# Designing a nanobody against a Vibrio tRNA methyltransferase

The target was tRNA (adenine-N(6)-)-methyltransferase from Vibrio.

Target sequence, possibly a single domain: MQHQALIERIPQLLEPDGVASFILPKAEGEDFIVLAKQAGLFVGRYCQVQPTTEKPVHRLLFELHLSPCLPVETRLVIREQQGYSEAFCQLTRDFYLKMS

Starting nanobody, numbered sequentially like the target: QVQLVESGGGLVQAGGSLRLSCAASERPLSDYAMGWFRQAPGKEREFVAAISSSGGIIDYADSVKGRFTISRDNNKNTISLQMNSLKPEDTAVYYCAAKDIRRAGDGSPYPDHWGQGTQVTVSS

Folding the sequences together gives this model.
């Protein structure tokens, strides 16, 4: 499977203090994290992304580490009643540029 | 600043059980990801278990999977480590550790705050 092959290569691609960042659909991201943990990787930042406050989580943003870390869980709403949330704008400068 | 105090350590025979507790004060644990680390004499401090602020993400070191259970109790502002099927290799000082979730952007893998530690000794 594509995810399992990628996960097995992550330790070879990262320096000991390196971080791999991902954005995936919720269900796919959950499955990816299960496989990553089985491969000995650790979840760092883990963000559940909602399109709006009234809609369910549909994306996961997360970091995987080679070394143990504490899993810092957050939630991000992309749009509020007044437009894009400030948290989303700040986060996308770090994640999307790195992923695209 | 959050203050962390461990309790529940002691002497136990191999195969036995202990329950460690970590009480937090000054700040609610909802602001923190939490974990347990341990250090045996002459060894580096090592990871044991971690739990996210919501409890939705839990990780264990391979050496303790299936034997140890981390949990949190928001009403008591505590986390716990239930340790079953203890082995002499589990002998160490156990530390409660916290990472402030408001500092998630720093990317650091290290906890921000540590307790004083509690001794666990497992005899043969």
């Amino acid at each position: 499977m594509q995810h399992q092959a990628l996960i097995e290569r992550i330790p070879q691609l990262l320096e000991p203090d390196g971080v791999a960042s991902f954005i995936l659909p919720k269900a796919e991201g959950e499955d990816f994290i299960v496989l990553a943990k089985q491969a000995g990787l650790f979840v760092g930042r883990y963000c559940q992304v909602q399109p709006t406050t009234e809609k369910p989580v549909h994306r996961l943003l997360f970091e995987l580490h080679l070394s143990p870390c504490l899993p810092v869980e957050t939630r991000l709403v992309i749009r509020e009643q007044q437009g894009y949330s400030e948290a989303f704008c700040q986060l996308t400068r770090d994640f999307y540029l790195k992923m695209s | 600043q959050v203050q962390l105090v461990e309790s529940g350590g002691g002497l136990v025979q191999a195969g036995g059980s202990l329950r460690l507790s970590c009480a937090a004060s000054e700040r609610p644990l909802s602001d923190y990801a939490m974990g347990w680390f341990r250090q045996a004499p002459g060894k580096e401090r090592e990871f044991v278990a971690a739990i996210s602020s919501s409890g939705g993400i839990i990780d264990y070191a391979d050496s303790v999977k299936g034997r140890f259970t981390i949990s949190r109790d928001n009403n008591k502002n505590t986390i716990s480590l239930q340790m079953n099927s203890l082995k002499p290799e589990d002998t160490a000082v156990y530390y409660c550790a916290a990472k402030d979730i408001r500092r998630a952007g720093d990317g650091s893998p290290y906890p921000d705050h540590w307790g004083q530690g509690t001794q666990v000794t497992v005899s043969s």

Every structure described here was a computed model, and every binding outcome a prediction drawn from such models rather than a measurement.

## CDR1 and CDR2

The first design, Gly35Ser in CDR1 with Ser52Arg in CDR2, gave a large loss of predicted affinity. In the starting nanobody, Ser52 lay against target Pro71 and hydrogen-bonded to target Glu73, while Gly35 grazed target Leu70. The mutant could not be placed reliably, so crowding by the larger side chains was only a possible explanation. The starting nanobody remained the baseline, the best design so far, on which new mutations were made.

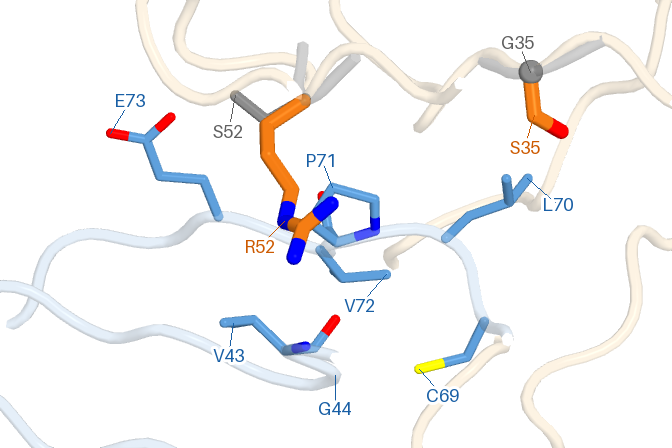
Ser52Arg and Gly35Ser are overlaid on the baseline pose near target Leu70, Pro71 and Glu73, with old side chains gray, new ones orange and target residues blue. The close-ups each come from a single predicted structure, whose polar contacts are dashed; the text follows the consensus of the predictions, so the two can differ.

With Met34Ala in CDR1 and Ile57Ser in CDR2, engagement with the target likely faded. Binder Ile57 had rested on target Tyr46 and Pro71, whereas Met34 had scarcely reached target Leu70. Serine may have offered those two rings too little nonpolar surface, but no dependable model showed this. Neither mutation was kept.

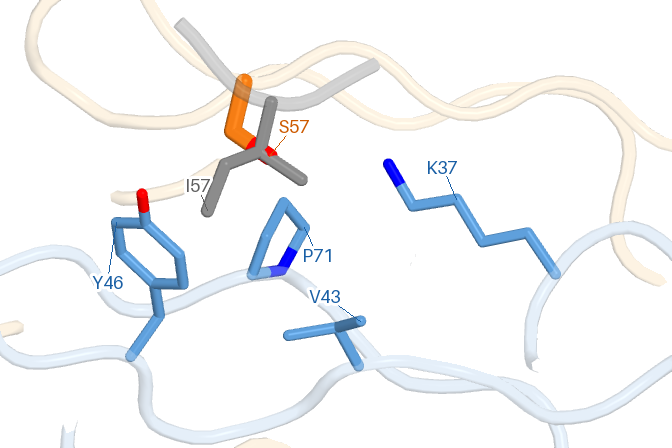
Ile57Ser is shown beside target Lys37, Val43, Tyr46 and Pro71.

Bearing Gly35Ile in CDR1 and Ile58Trp in CDR2, the nanobody was predicted to bind far less strongly, and the baseline stood. Binder Ile58 had hydrogen-bonded to target Lys37 through its backbone, a contact that a bigger side chain would not obviously improve. Both mutations added bulk, but without a trustworthy pose the cause stayed open.

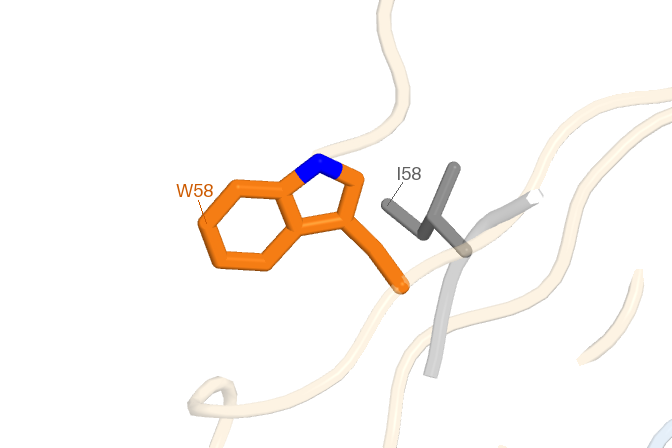
Ile58Trp is shown with no target residue near enough to draw.

## Around target Tyr46 and Pro71

Gly56Arg in CDR2 with Gly105Asp in CDR3 was a predicted gain for binding, and the pair entered the baseline. Binder Gly56 had only brushed target Glu73. Arginine formed a salt bridge with it, leaned on target Tyr46 and hydrogen-bonded to target Gln48, despite the like charge of target Arg75 nearby. Binder position 105 went from a faint contact with target Arg45 to no lasting contact. Arg56 thus offered the more visible explanation, although it was not tested alone.

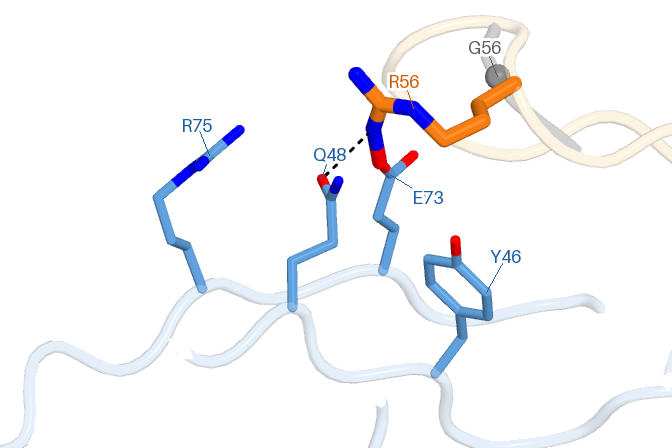
Gly56Arg is shown with target Tyr46, Gln48, Glu73 and Arg75.

Following Ile57Pro, modeled binding was greatly reduced, so isoleucine stayed. In the baseline it covered target Val43, Tyr46 and Pro71, of which proline retained only Tyr46. Binder Arg56 also left that tyrosine, and the backbone of binder Ile58 lost its bond to target Lys37. Proline restricts backbone geometry, which may explain why its neighbors were affected.

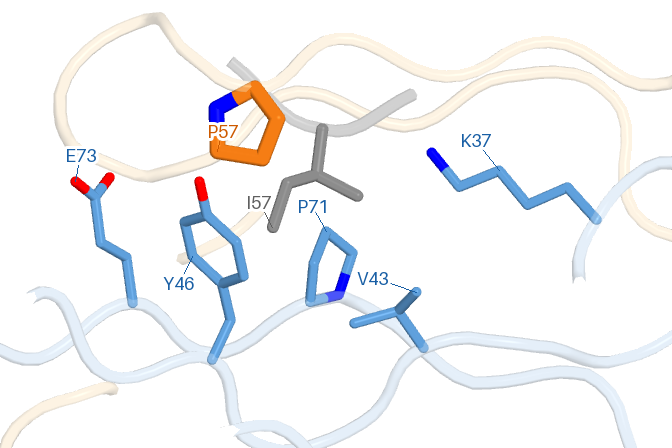
Ile57Pro is shown near target Val43, Tyr46 and Pro71.

The design combining Ala33Ile in CDR1 and Asp59Leu in CDR2 was computed to be strongly affinity-lowering and was dropped. Binder Ala33 had fitted against target Leu70 and Val72, while Asp59 lightly touched target Lys37, Phe42 and Val43. Isoleucine may have overfilled the alanine's space, but no reliable pose emerged to support that inference.

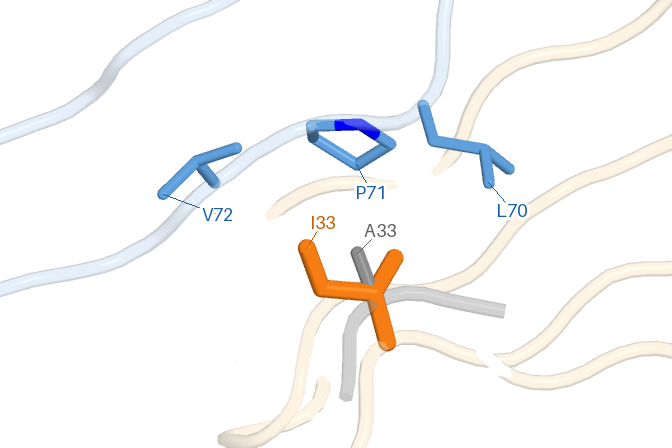
Ala33Ile is shown with target Leu70, Pro71 and Val72.

Arg56Asn with Ile57Ser brought a loss of predicted affinity and left the baseline unchanged. The shorter, neutral Asn56 hardly reached target Glu73, giving up the salt bridge and the contacts with target Tyr46 and Gln48. Binder Ser57 held on to target Pro71 alone. Together, the changes suggested that this stretch of CDR2 benefited from side chains with more reach.

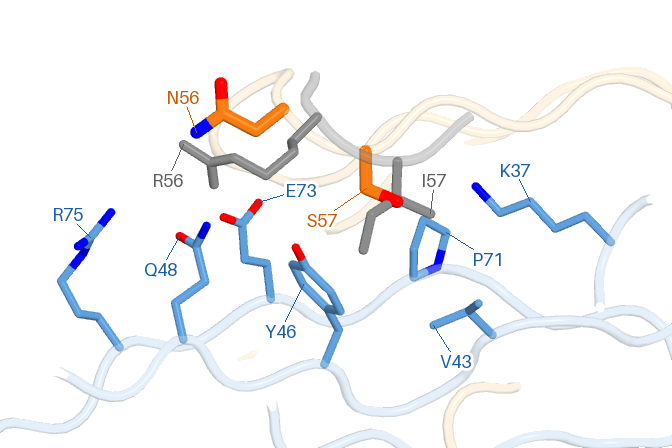
Arg56Asn and Ile57Ser are shown near target Tyr46, Gln48, Pro71 and Glu73.

With Ile57Phe alone, engagement with the target likely intensified, and the mutation joined the baseline. Phenylalanine kept target Tyr46 and Pro71 as partners and exchanged target Val43 for Glu73. Binder Asp59 replaced binder Phe47 against target Phe42, and the backbone bond from binder Ile58 to target Lys37 disappeared. A broad aromatic face plausibly suited the target's tyrosine and proline rings better than a branched side chain did.

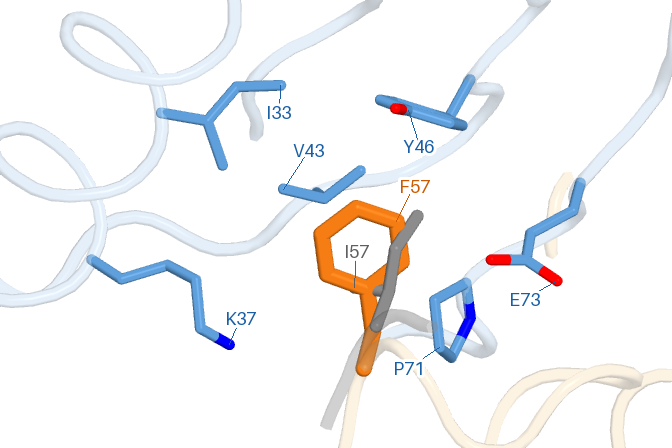
Ile57Phe is shown among target Val43, Tyr46, Pro71 and Glu73.

Carrying Ala50Ser and Phe57Ser in CDR2, the nanobody was expected to bind much less strongly, and neither change was retained. Binder position 50 moved from target Leu70 to Pro71. Binder Ser57 made only glancing contacts, and Arg56 lost its hold on target Tyr46. Small polar groups probably made poor substitutes for nonpolar ones on this surface.

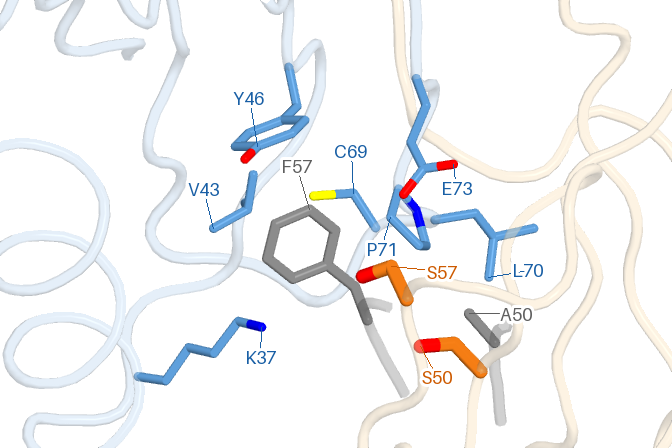
Ala50Ser and Phe57Ser are shown with target Tyr46, Leu70, Pro71 and Glu73.

## CDR3 and the target's Leu70 loop

Ile51Phe in CDR2 with Lys99Ile in CDR3 was a large predicted loss for binding and was set aside. Binder position 51 remained marginal to target Pro71, while Ile99 added target Leu70 to the lysine's contact with target Val72. However, the pose shifted, and binder Pro109 lost target Gly44, His65 and a backbone hydrogen bond with Leu70. The rearrangement may have cost more than the local contact supplied.

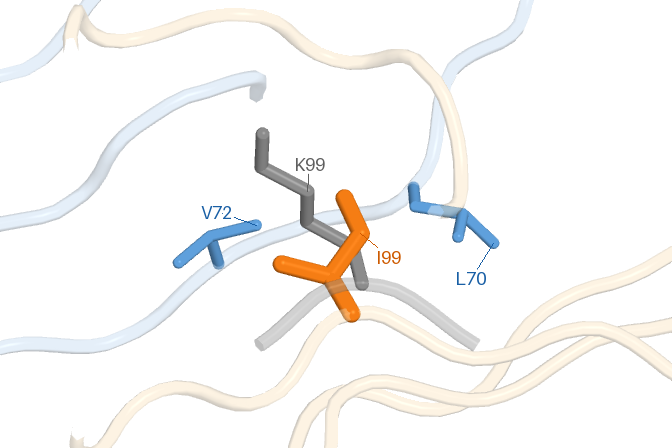
Lys99Ile is shown beside target Leu70 and Val72.

Following Gly35Ser in CDR1 and Tyr110Trp in CDR3, computed binding was reduced, and the baseline held. Binder Ser35 sat more firmly against target Leu70 than glycine had, but Trp110 lost the tyrosine's contact with target Cys69 and found no stable replacement. Binder Ala33 and Lys99 both parted from target Val72. These losses could not be assigned to either mutation alone.

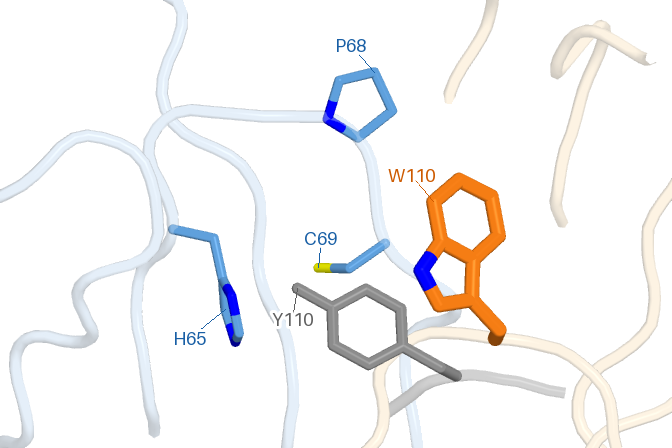
Tyr110Trp is shown near target His65, Pro68 and Cys69.

## CDR2 at target Glu73 and Val43

The design with Ser54Asn and Phe57Tyr was predicted to be strongly affinity-lowering and was not kept. Binder Ser54 had bonded to target Glu73 through both backbone and side chain, whereas asparagine kept only the side-chain bond. Binder Tyr57 still met target Tyr46 and Pro71, but neither it nor Ser52 rested against the glutamate any longer. A looser fit around target Glu73 was a plausible cause.

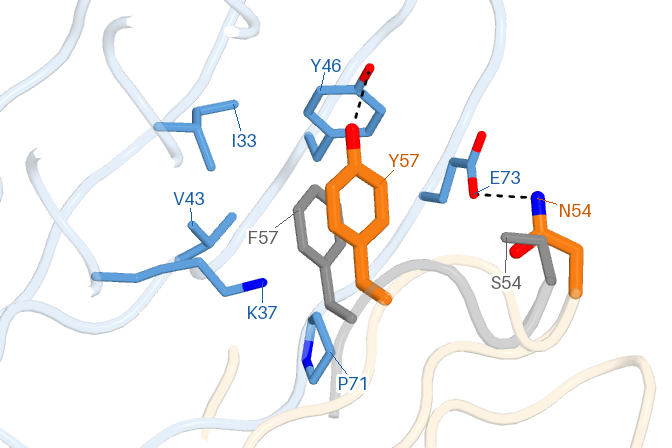
Ser54Asn and Phe57Tyr are shown with target Tyr46, Pro71 and Glu73.

Ser54Asp with Ile101Ala in CDR3 produced a steep fall in predicted affinity, leaving the baseline in place. Aspartate put a negative charge where serine had bonded to the acidic target Glu73, and alanine shortened a side chain that had covered target Val72. Repulsion and lost nonpolar contact were reasonable inferences, though the mutant's pose was uncertain.

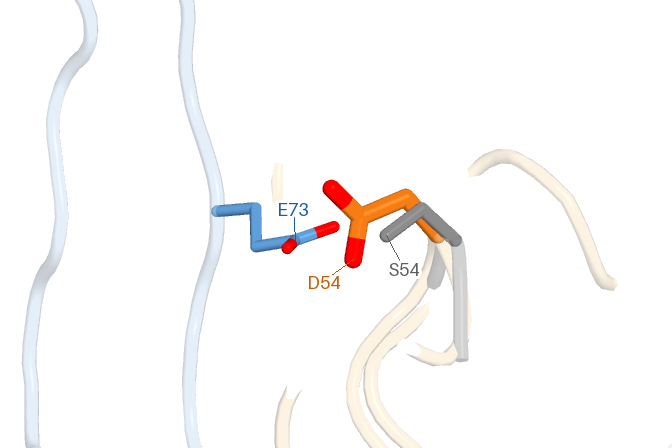
Ser54Asp is overlaid on the baseline pose beside target Glu73.

With Asp59Tyr in CDR2 and Ala98Tyr in CDR3, modeled engagement strengthened, and both entered the baseline. Binder Asp59 had formed a salt bridge with target Lys37 and touched target Phe42. Tyr59 gave up the bridge, spread across target Phe42, Val43 and Pro71, and hydrogen-bonded to the Val43 backbone. Binder position 98 still only skimmed target Leu70, and binder Pro109 lost contacts. Tyr59 seemed the likelier contributor, but no design isolated it.

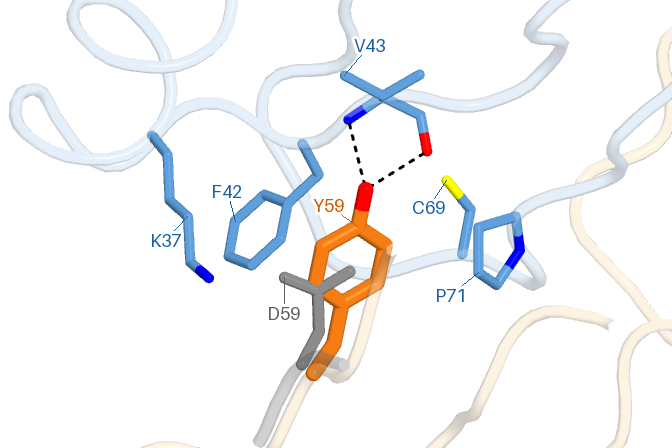
Asp59Tyr is shown among target Lys37, Phe42, Val43 and Pro71.

Bearing Arg56Val and Tyr59Phe, the nanobody was predicted to bind less strongly, so the baseline stayed. Valine lost the arginine's salt bridge to target Glu73 and its contact with target Tyr46. Binder Phe59 preserved the ring contacts and added target Lys37, but had no hydroxyl to offer the target Val43 backbone. Either missing polar interaction could have mattered.

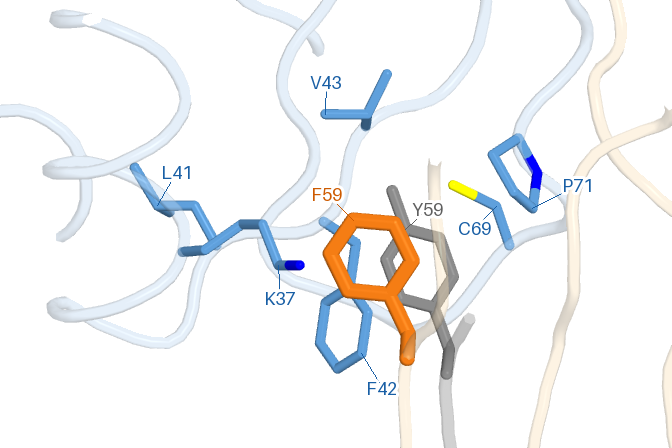
Tyr59Phe is shown with target Lys37, Phe42, Val43 and Pro71.

Ser52Leu with Ser53Asn was a large computed loss for binding and was discarded. Binder Leu52 gained contact with target Val72 but could not reproduce serine's hydrogen bond to target Glu73. The backbone bonds from binder positions 53 and 54 to that glutamate also vanished. The extra nonpolar contact apparently did not compensate for depriving a charged group of its partners.

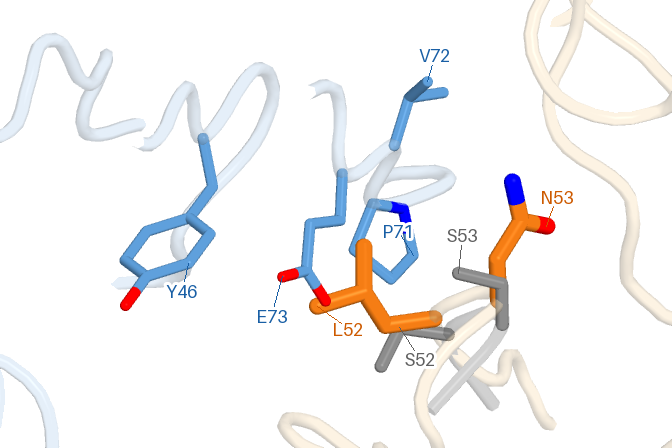
Ser52Leu and Ser53Asn are shown near target Tyr46, Pro71, Val72 and Glu73.

## The interface as a whole

The best design carried Gly56Arg, Ile57Phe, Asp59Tyr, Ala98Tyr and Gly105Asp. It was predicted to bind far better than the starting nanobody, and its interface was modeled with confidence.

Its sequence: QVQLVESGGGLVQAGGSLRLSCAASERPLSDYAMGWFRQAPGKEREFVAAISSSGRFIYYADSVKGRFTISRDNNKNTISLQMNSLKPEDTAVYYCAYKDIRRADDGSPYPDHWGQGTQVTVSS

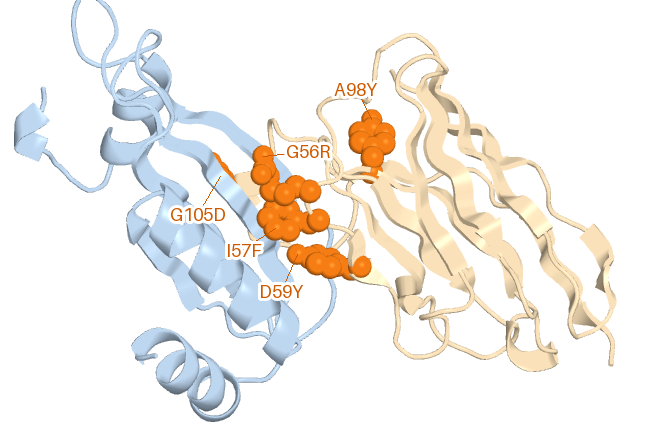
The whole complex is shown with the target pale blue, the binder pale orange and the side chains that differ from the start as orange spheres.

The predictions favored a binder that surrounded target Glu73 with hydrogen bonds from small residues, Ser52, Ser53 and Ser54, and reached it with a long positive side chain, Arg56. Beside this polar cluster they favored aromatic rings: binder Phe57 on target Tyr46 and Pro71, and binder Tyr59 on target Phe42 and Val43, with its hydroxyl available to the target backbone. Only the gain from Phe57 was shown by a single mutation.

Around target Leu70 and Val72, the favored design kept the binder's small Ala33, Ala50 and Ala104, along with contacts from Phe37, Lys99, Ile101 and Pro111. Framework Phe47 covered target Pro68.

The predictions argued against proline at binder position 57. On the less direct evidence of paired mutations, they also disfavored serine or tyrosine there, larger residues at 33, 35 and 52 to 54, a negative charge facing target Glu73, and shorter neutral replacements for Arg56.